User: A phenylalanine on a helix, right after a proline, marks this site on a bacterial polymerase nucleotidyl transferase domain-containing protein. The binder is a nanobody, and numbering is sequential along each chain.

Target: MVERIKLTELLKEFRTGLETVYGSQLKGLYLFGSYARGEQDEESDVDMLVVVNDFESYYAEIHRTGQLMSDLSLKYSVTLCEVFIKEADWRHGDTPFLMNVRSEAIAA

Starting binder: EVQLVESGGGLVQPGRSLTLSCAASGFTIEGKVAGWYRQAPGKQRELVAAILLTKIFRADSVKGRFTISRDNAKNSIYLQMNSLRPEDTALYYCAADDIEDAGLYWGQGTQVTVSS

Co-folded model of the target and the binder:
């Protein structure tokens, strides 16, 4: 579990790191899940939705950000978890998963 | 043809357990956001639990009671439902969302009824 002030610092560092990796291809970053709802416990992940312009391989995006994710998770003693989504799908998709995420997402 | 087939629903007493199964055919369920959604009469469909790679997402109302798992060899997901309550009564749907190719697939649903 991470305190609110430390969460803010984590999110700022995560955004900065993602901007280095993606540049203009980074289209949004959102907190969702239990931390966004204020319902987190000691075992809760920090769930982040990473909106990028486009990608062909989900695993490639995981690898591209692997070091950043590992470094921040260690530094803040949390499990940082990311879900990638294409900008078009985030803007226009109507899947139940996306609708759930949108209902609670907080811009980071 | 793409198919998701749910099974395992039924009538159970409060406090009991039930396991739902969902078998996928025509596509590989690994790499999709695969999960269980439920809809009670007069309510909106809500996420119960979903799995993407190794990450599990669960509704707060079922945390500690329901567990989702995926068996890649059987191309299936499961929902273990423990300590069932009357408010868990709903039609449970399996769904898979292909975030690489913008596909969405639904099963037909399996009814779970929890009552004395």
């Amino acid at each position: 579990m991470v305190e609110r002030i430390k969460l803010t610092e984590l999110l700022k560092e995560f955004r900065t790191g993602l901007e280095t990796v993606y540049g203009s291809q980074l289209k949004g970053l959102y907190l969702f899940g239990s931390y966004a709802r204020g319902e987190q416990d000691e075992e809760s992940d920090v769930d982040m939705l990473v909106v990028v312009n486009d990608f062909e391989s989900y695993y490639a995006e995981i690898h591209r950000t692997g070091q950043l994710m590992s470094d921040l998770s260690l530094k803040y003693s949390v499990t940082l978890c990311e879900v990638f989504i294409k900008e078009a799908d985030w803007r226009h998709g109507d899947t139940p998963f996306l609708m759930n995420v949108r209902s609670e997402a907080i811009a980071a | 043809e793409v198919q998701l087939v749910e099974s395992g629903g039924g009538l159970v007493q409060p406090g009991r357990s039930l396991t739902l199964s969902c078998a996928a055919s025509g596509f590989t369920i690994e790499g999709k956001v695969a999960g269980w959604y439920r809809q009670a009469p007069g309510k909106q469909r809500e996420l119960v639990a979903a799995i993407l790679l190794t990450k599990i997402f669960r509704a707060d109302s079922v945390k500690g009671r329901f567990t989702i798992s995926r068996d890649n060899a059987k191309n299936s997901i499961y929902l273990q439902m423990n300590s069932l309550r009357p408010e868990d009564t709903a039609l449970y749907y399996c769904a898979a969302d292909d975030i690489e190719d913008a596909g969405l697939y639904w099963g037909q649903g399996t009814q779970v009824t929890v009552s004395s």

How do they meet?

Advisor: That residue, target Phe97, touches the binder's CDR1 and CDR2 loops, while target Tyr58 meets CDR2 and CDR3. All structures and binding effects here come from computation, not measurement. Each candidate is compared with the baseline, the best design so far.

User: Binder Leu53 in CDR2 rests against target Tyr58 and Tyr59. Does L53I make the binder less sticky?

Advisor: Yes, it is predicted to be less sticky. No reliable pose emerges, but branching nearer the backbone may fit these rings poorly.

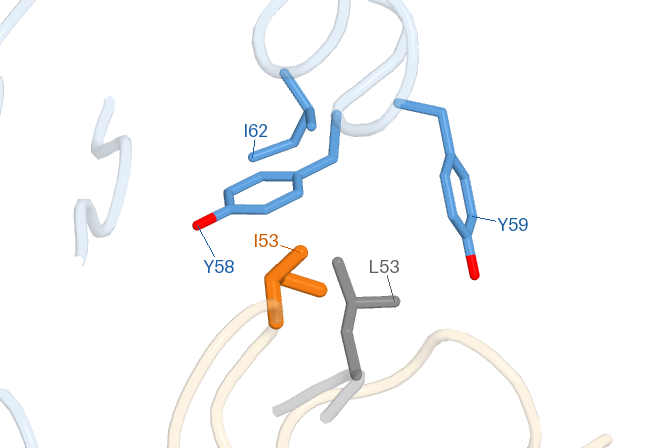
L53I laid onto the baseline pose, with the old side chain gray, the new one orange, and target Tyr58, Tyr59 and Ile62 blue. Only one of the repeated predictions is pictured each time, with dashes for its possible hydrogen bonds; some don't hold up in repeat predictions, and the text doesn't count them.

User: Its neighbour Leu52 touches target Tyr58 and Val83. Is binding better with L52F?

Advisor: No, predicted binding is far worse. The candidate's placement is uncertain; a ring may be too bulky here.

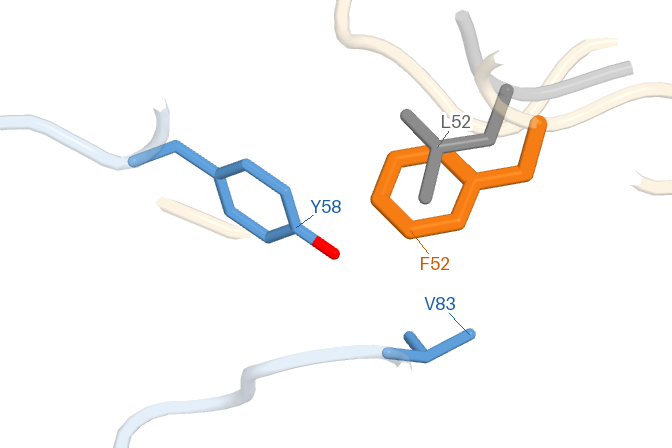
L52F with target Tyr58 and Val83.

User: Phe57 in CDR2 sits among target Phe32, Val83 and Phe97. Is F57Y likely to reinforce the interaction?

Advisor: No, it is expected to undermine it severely. There is no dependable pose, though burying a hydroxyl among nonpolar side chains could be costly.

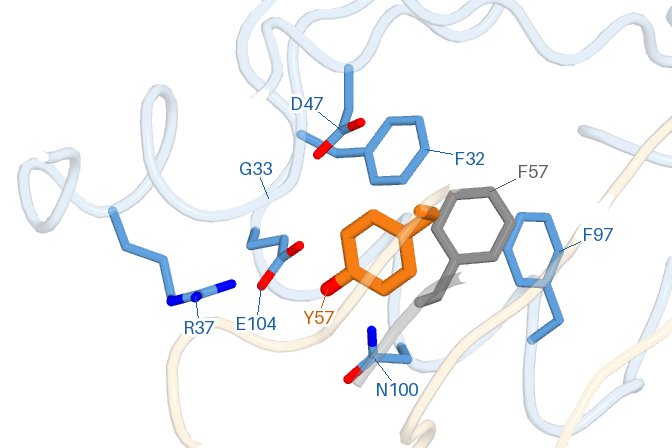
F57Y with target residues including Phe32, Asp47 and Phe97.

User: Back at binder Leu52, against target Tyr58 and Val83, does L52Y reduce stickiness?

Advisor: Yes, modelled stickiness falls. The contacts are unresolved, but as with phenylalanine, the ring probably fits less well than leucine.

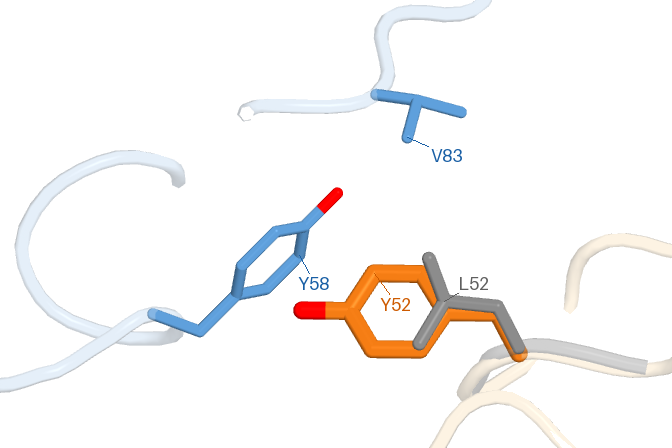
L52Y laid onto the baseline pose, with target Tyr58 and Val83.

User: Does the nanobody bind better with L53F, replacing the leucine on target Tyr58 and Tyr59?

Advisor: No, it is predicted to bind worse. Aromatic rings can stack, but no trustworthy pose supports that here. Leucine's shape seems to matter beyond its greasiness.

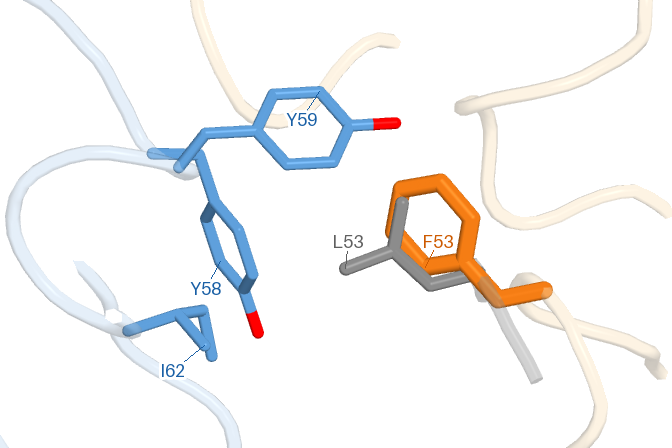
L53F with target Tyr58, Tyr59 and Ile62.

User: Lys55 in CDR2 forms salt bridges with target Asp45 and Asp47 and touches Cys81. Would K55R strengthen the interaction?

Advisor: No, the computed interaction weakens, and the geometry is unclear. Arginine keeps the charge, so its broader tip may be the difficulty.

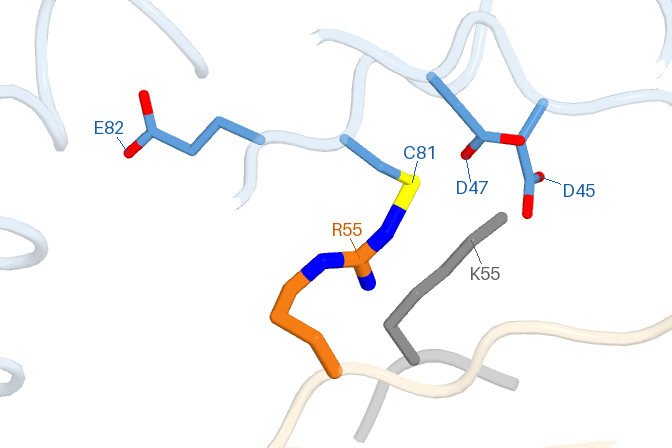
K55R with target Asp45, Asp47 and Cys81.

User: Glu100 in CDR3 leans on target Tyr58 and hydrogen-bonds to that residue's backbone, while its own backbone bonds to target Lys86. Is the E100Y candidate less sticky?

Advisor: Yes, less sticky by prediction, with no settled pose. Tyrosine may be unable to replace glutamate's hydrogen bond.

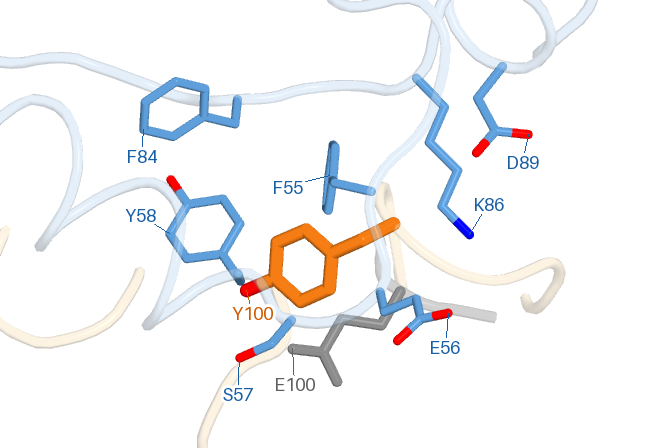
E100Y with target residues including Ser57, Tyr58 and Lys86.

User: Glu30 in CDR1 makes no lasting contact with the target. Does E30L improve binding?

Advisor: No, predicted binding is about the same. Leucine finds no consistent partner either, which probably explains it. The starting binder remains the baseline.

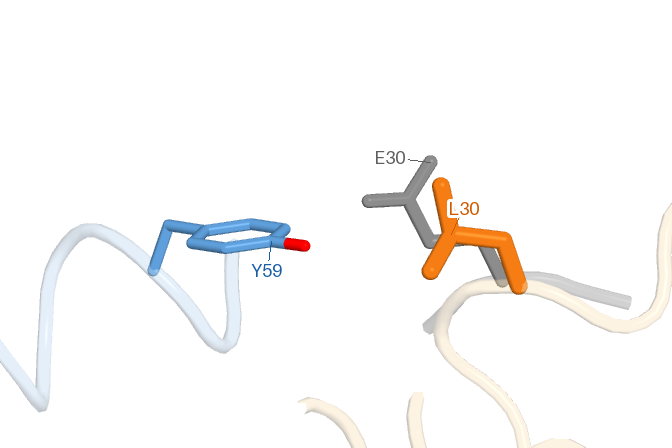
E30L with target Tyr59.

User: Ile99 in CDR3 lies against target Tyr58. Is I99L likely to reinforce the interaction?

Advisor: Yes, the predicted gain is large, and this becomes the baseline. Leucine touches the same tyrosine, so the contacts alone do not explain it. Its different branching may let it sit more comfortably.

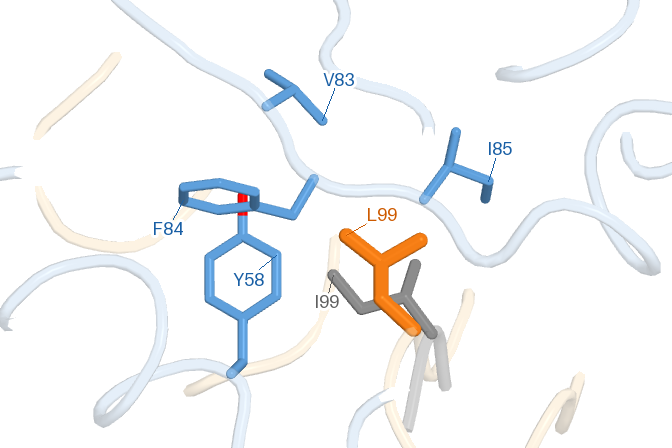
I99L with target Tyr58, Val83, Phe84 and Ile85.

User: Val33 in CDR1 touches target Phe97. Does the binder lose stickiness with V33I?

Advisor: No, it is modelled as equally sticky. Isoleucine meets the same ring, and its extra carbon apparently adds little. Valine stays.

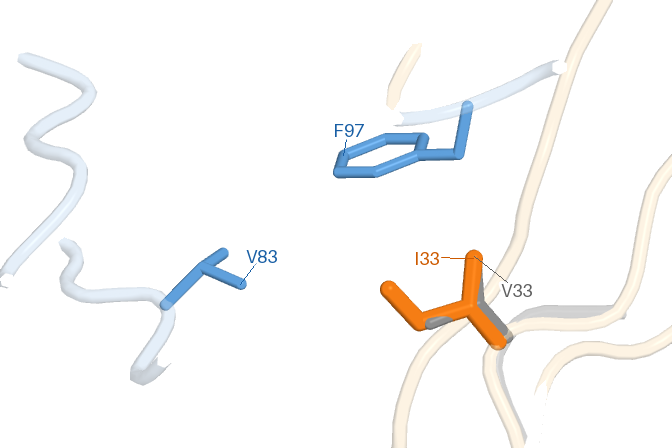
V33I with target Val83 and Phe97.

User: Leu104 in CDR3 rests on target Thr95 and Pro96. Is binding better with L104S?

Advisor: Yes, predicted binding is better, and the replacement joins I99L in the baseline. Serine keeps those contacts, binder Ala95 and Asp97 now reach target Pro96, and binder Phe57 reaches target Cys81. A smaller side chain may let the loop settle closer.

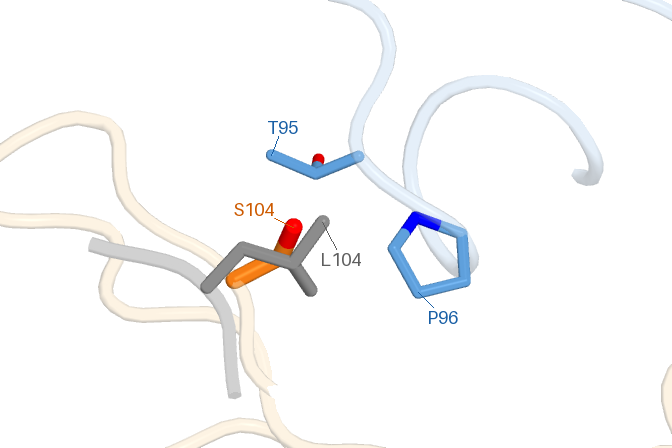
L104S with target Thr95 and Pro96.

User: Binder Phe57 now contacts target Phe32, Asp47, Cys81, Val83 and Phe97. Would F57L reinforce the interaction?

Advisor: No, it is predicted to weaken it greatly. Leucine retains only target Phe97. Binder Leu52 also loses target Tyr58, and the new contacts with target Pro96 disappear. Taken with F57Y, this suggests a pocket suited to a full, nonpolar ring.

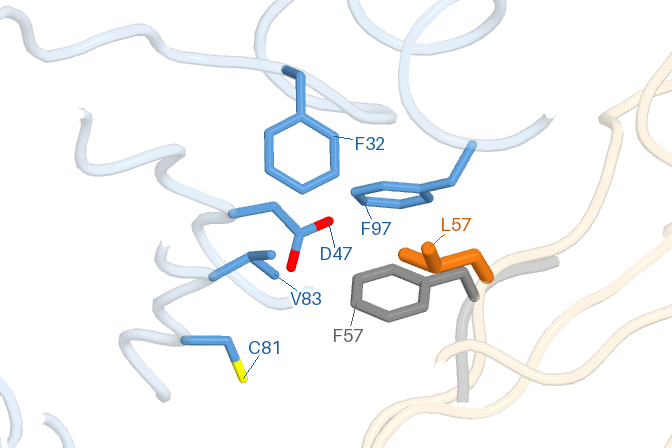
F57L with target Phe32, Asp47, Cys81, Val83 and Phe97.

User: L53E puts a charge where the binder's leucine meets target Tyr58 and Tyr59. Does stickiness drop?

Advisor: Yes, it is expected to drop. Glutamate touches and hydrogen-bonds to target Tyr59 but leaves Tyr58, and binder Leu52 loses target Val83. The new bond apparently cannot repay the lost packing.

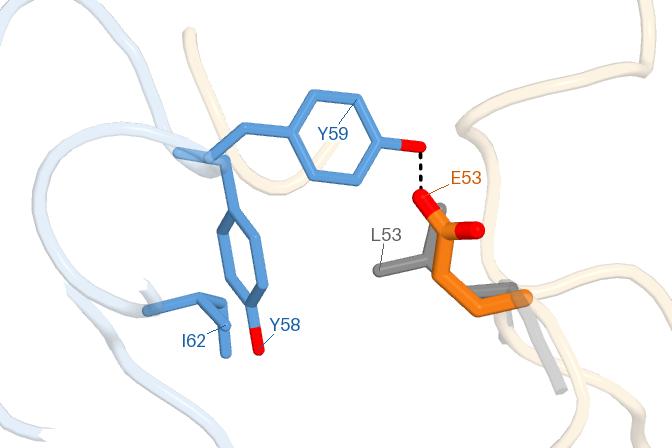
L53E with target Tyr58, Tyr59 and Ile62.

User: Ala102 in CDR3 only grazes target Asp89. Does the nanobody bind better with A102G?

Advisor: Yes, it is predicted to bind better, so this replacement is carried forward too. Glycine merely brushes target Asp89 and Thr95, but binder Leu47 gains contact with target Phe97, and binder Asp97 hydrogen-bonds to the backbone of target Leu98. Glycine's backbone freedom may permit these adjustments.

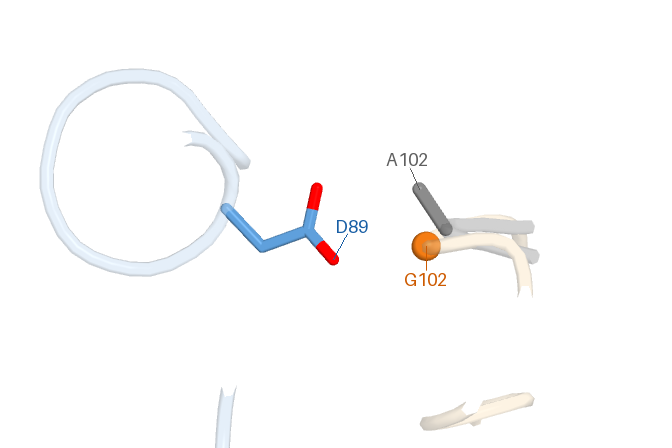
A102G with target Asp89.

User: Binder Leu99 sits against target Tyr58. Is L99F likely to strengthen the interaction?

Advisor: No, the computed interaction is far weaker. Phenylalanine reaches target Tyr58, Val83, Ile85, Phe97 and Leu98, yet the contacts just gained by binder Leu47 and Asp97 vanish. The ring may wedge in at its neighbours' expense.

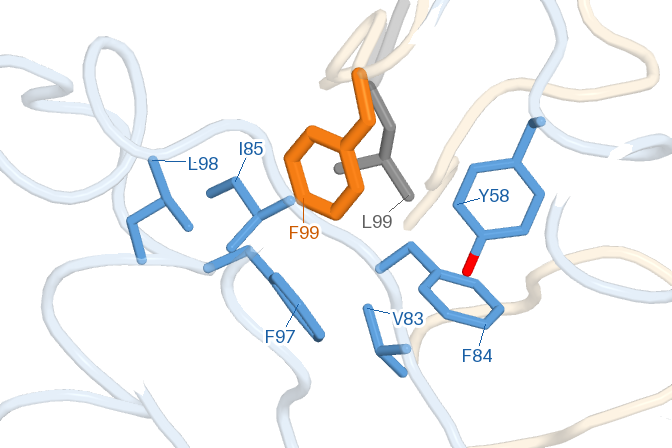
L99F with target residues including Tyr58, Val83, Ile85, Phe97 and Leu98.

User: Binder Glu100 still hydrogen-bonds with the backbone of target Tyr58 and with target Lys86. Does E100W make the binder less sticky?

Advisor: Yes, far less sticky in the prediction. Tryptophan touches Tyr58 and keeps the bond to Lys86, but loses the one to Tyr58's backbone. Binder Leu47 and Ala50 also part from target Phe97. As with E100Y, aromatic bulk seems a poor substitute for that hydrogen bond.

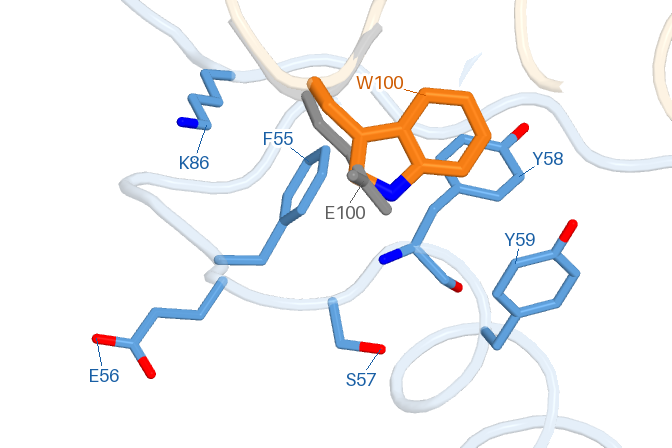
E100W with target residues including Ser57, Tyr58 and Lys86.

User: Which candidate is best overall?

Advisor: The one carrying I99L+A102G+L104S, which has a confidently modelled interface and is predicted to bind far better than the start.

Its sequence: EVQLVESGGGLVQPGRSLTLSCAASGFTIEGKVAGWYRQAPGKQRELVAAILLTKIFRADSVKGRFTISRDNAKNSIYLQMNSLRPEDTALYYCAADDLEDGGSYWGQGTQVTVSS

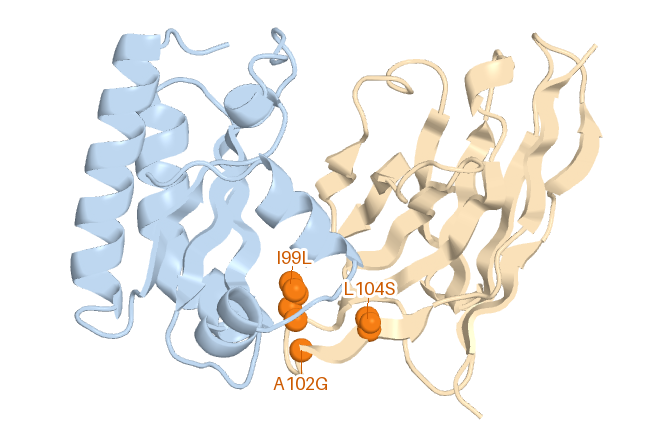
The final complex, with the target pale blue, the binder pale orange and I99L+A102G+L104S as orange spheres.

User: What does this target want from a binder?

Advisor: The predictions favor closely fitted nonpolar side chains. Binder Phe57 sits against target Phe32, Val83 and Phe97, while binder Leu52, Leu53 and Leu99 gather around target Tyr58. They also favor binder Lys55 for target Asp45 and Asp47, and binder Glu100 for the backbone of target Tyr58. Small residues in CDR3, Gly102 and Ser104, appear to help the binder close onto the target stretch from Thr95 to Leu98.

The modelled framework adds support that no candidate tests. Its Tyr37 and Trp106 touch target Pro96, and its Asp60 and Lys63 form salt bridges with target Arg37 and Asp41, respectively.

On the binder, the predictions argue against aromatic rings at 52, 53, 99 and 100, isoleucine at 53 or 99, glutamate at 53, arginine at 55, and tyrosine or leucine at 57. Even a conservative replacement can be costly here, and extra contacts at one position may come at the price of others.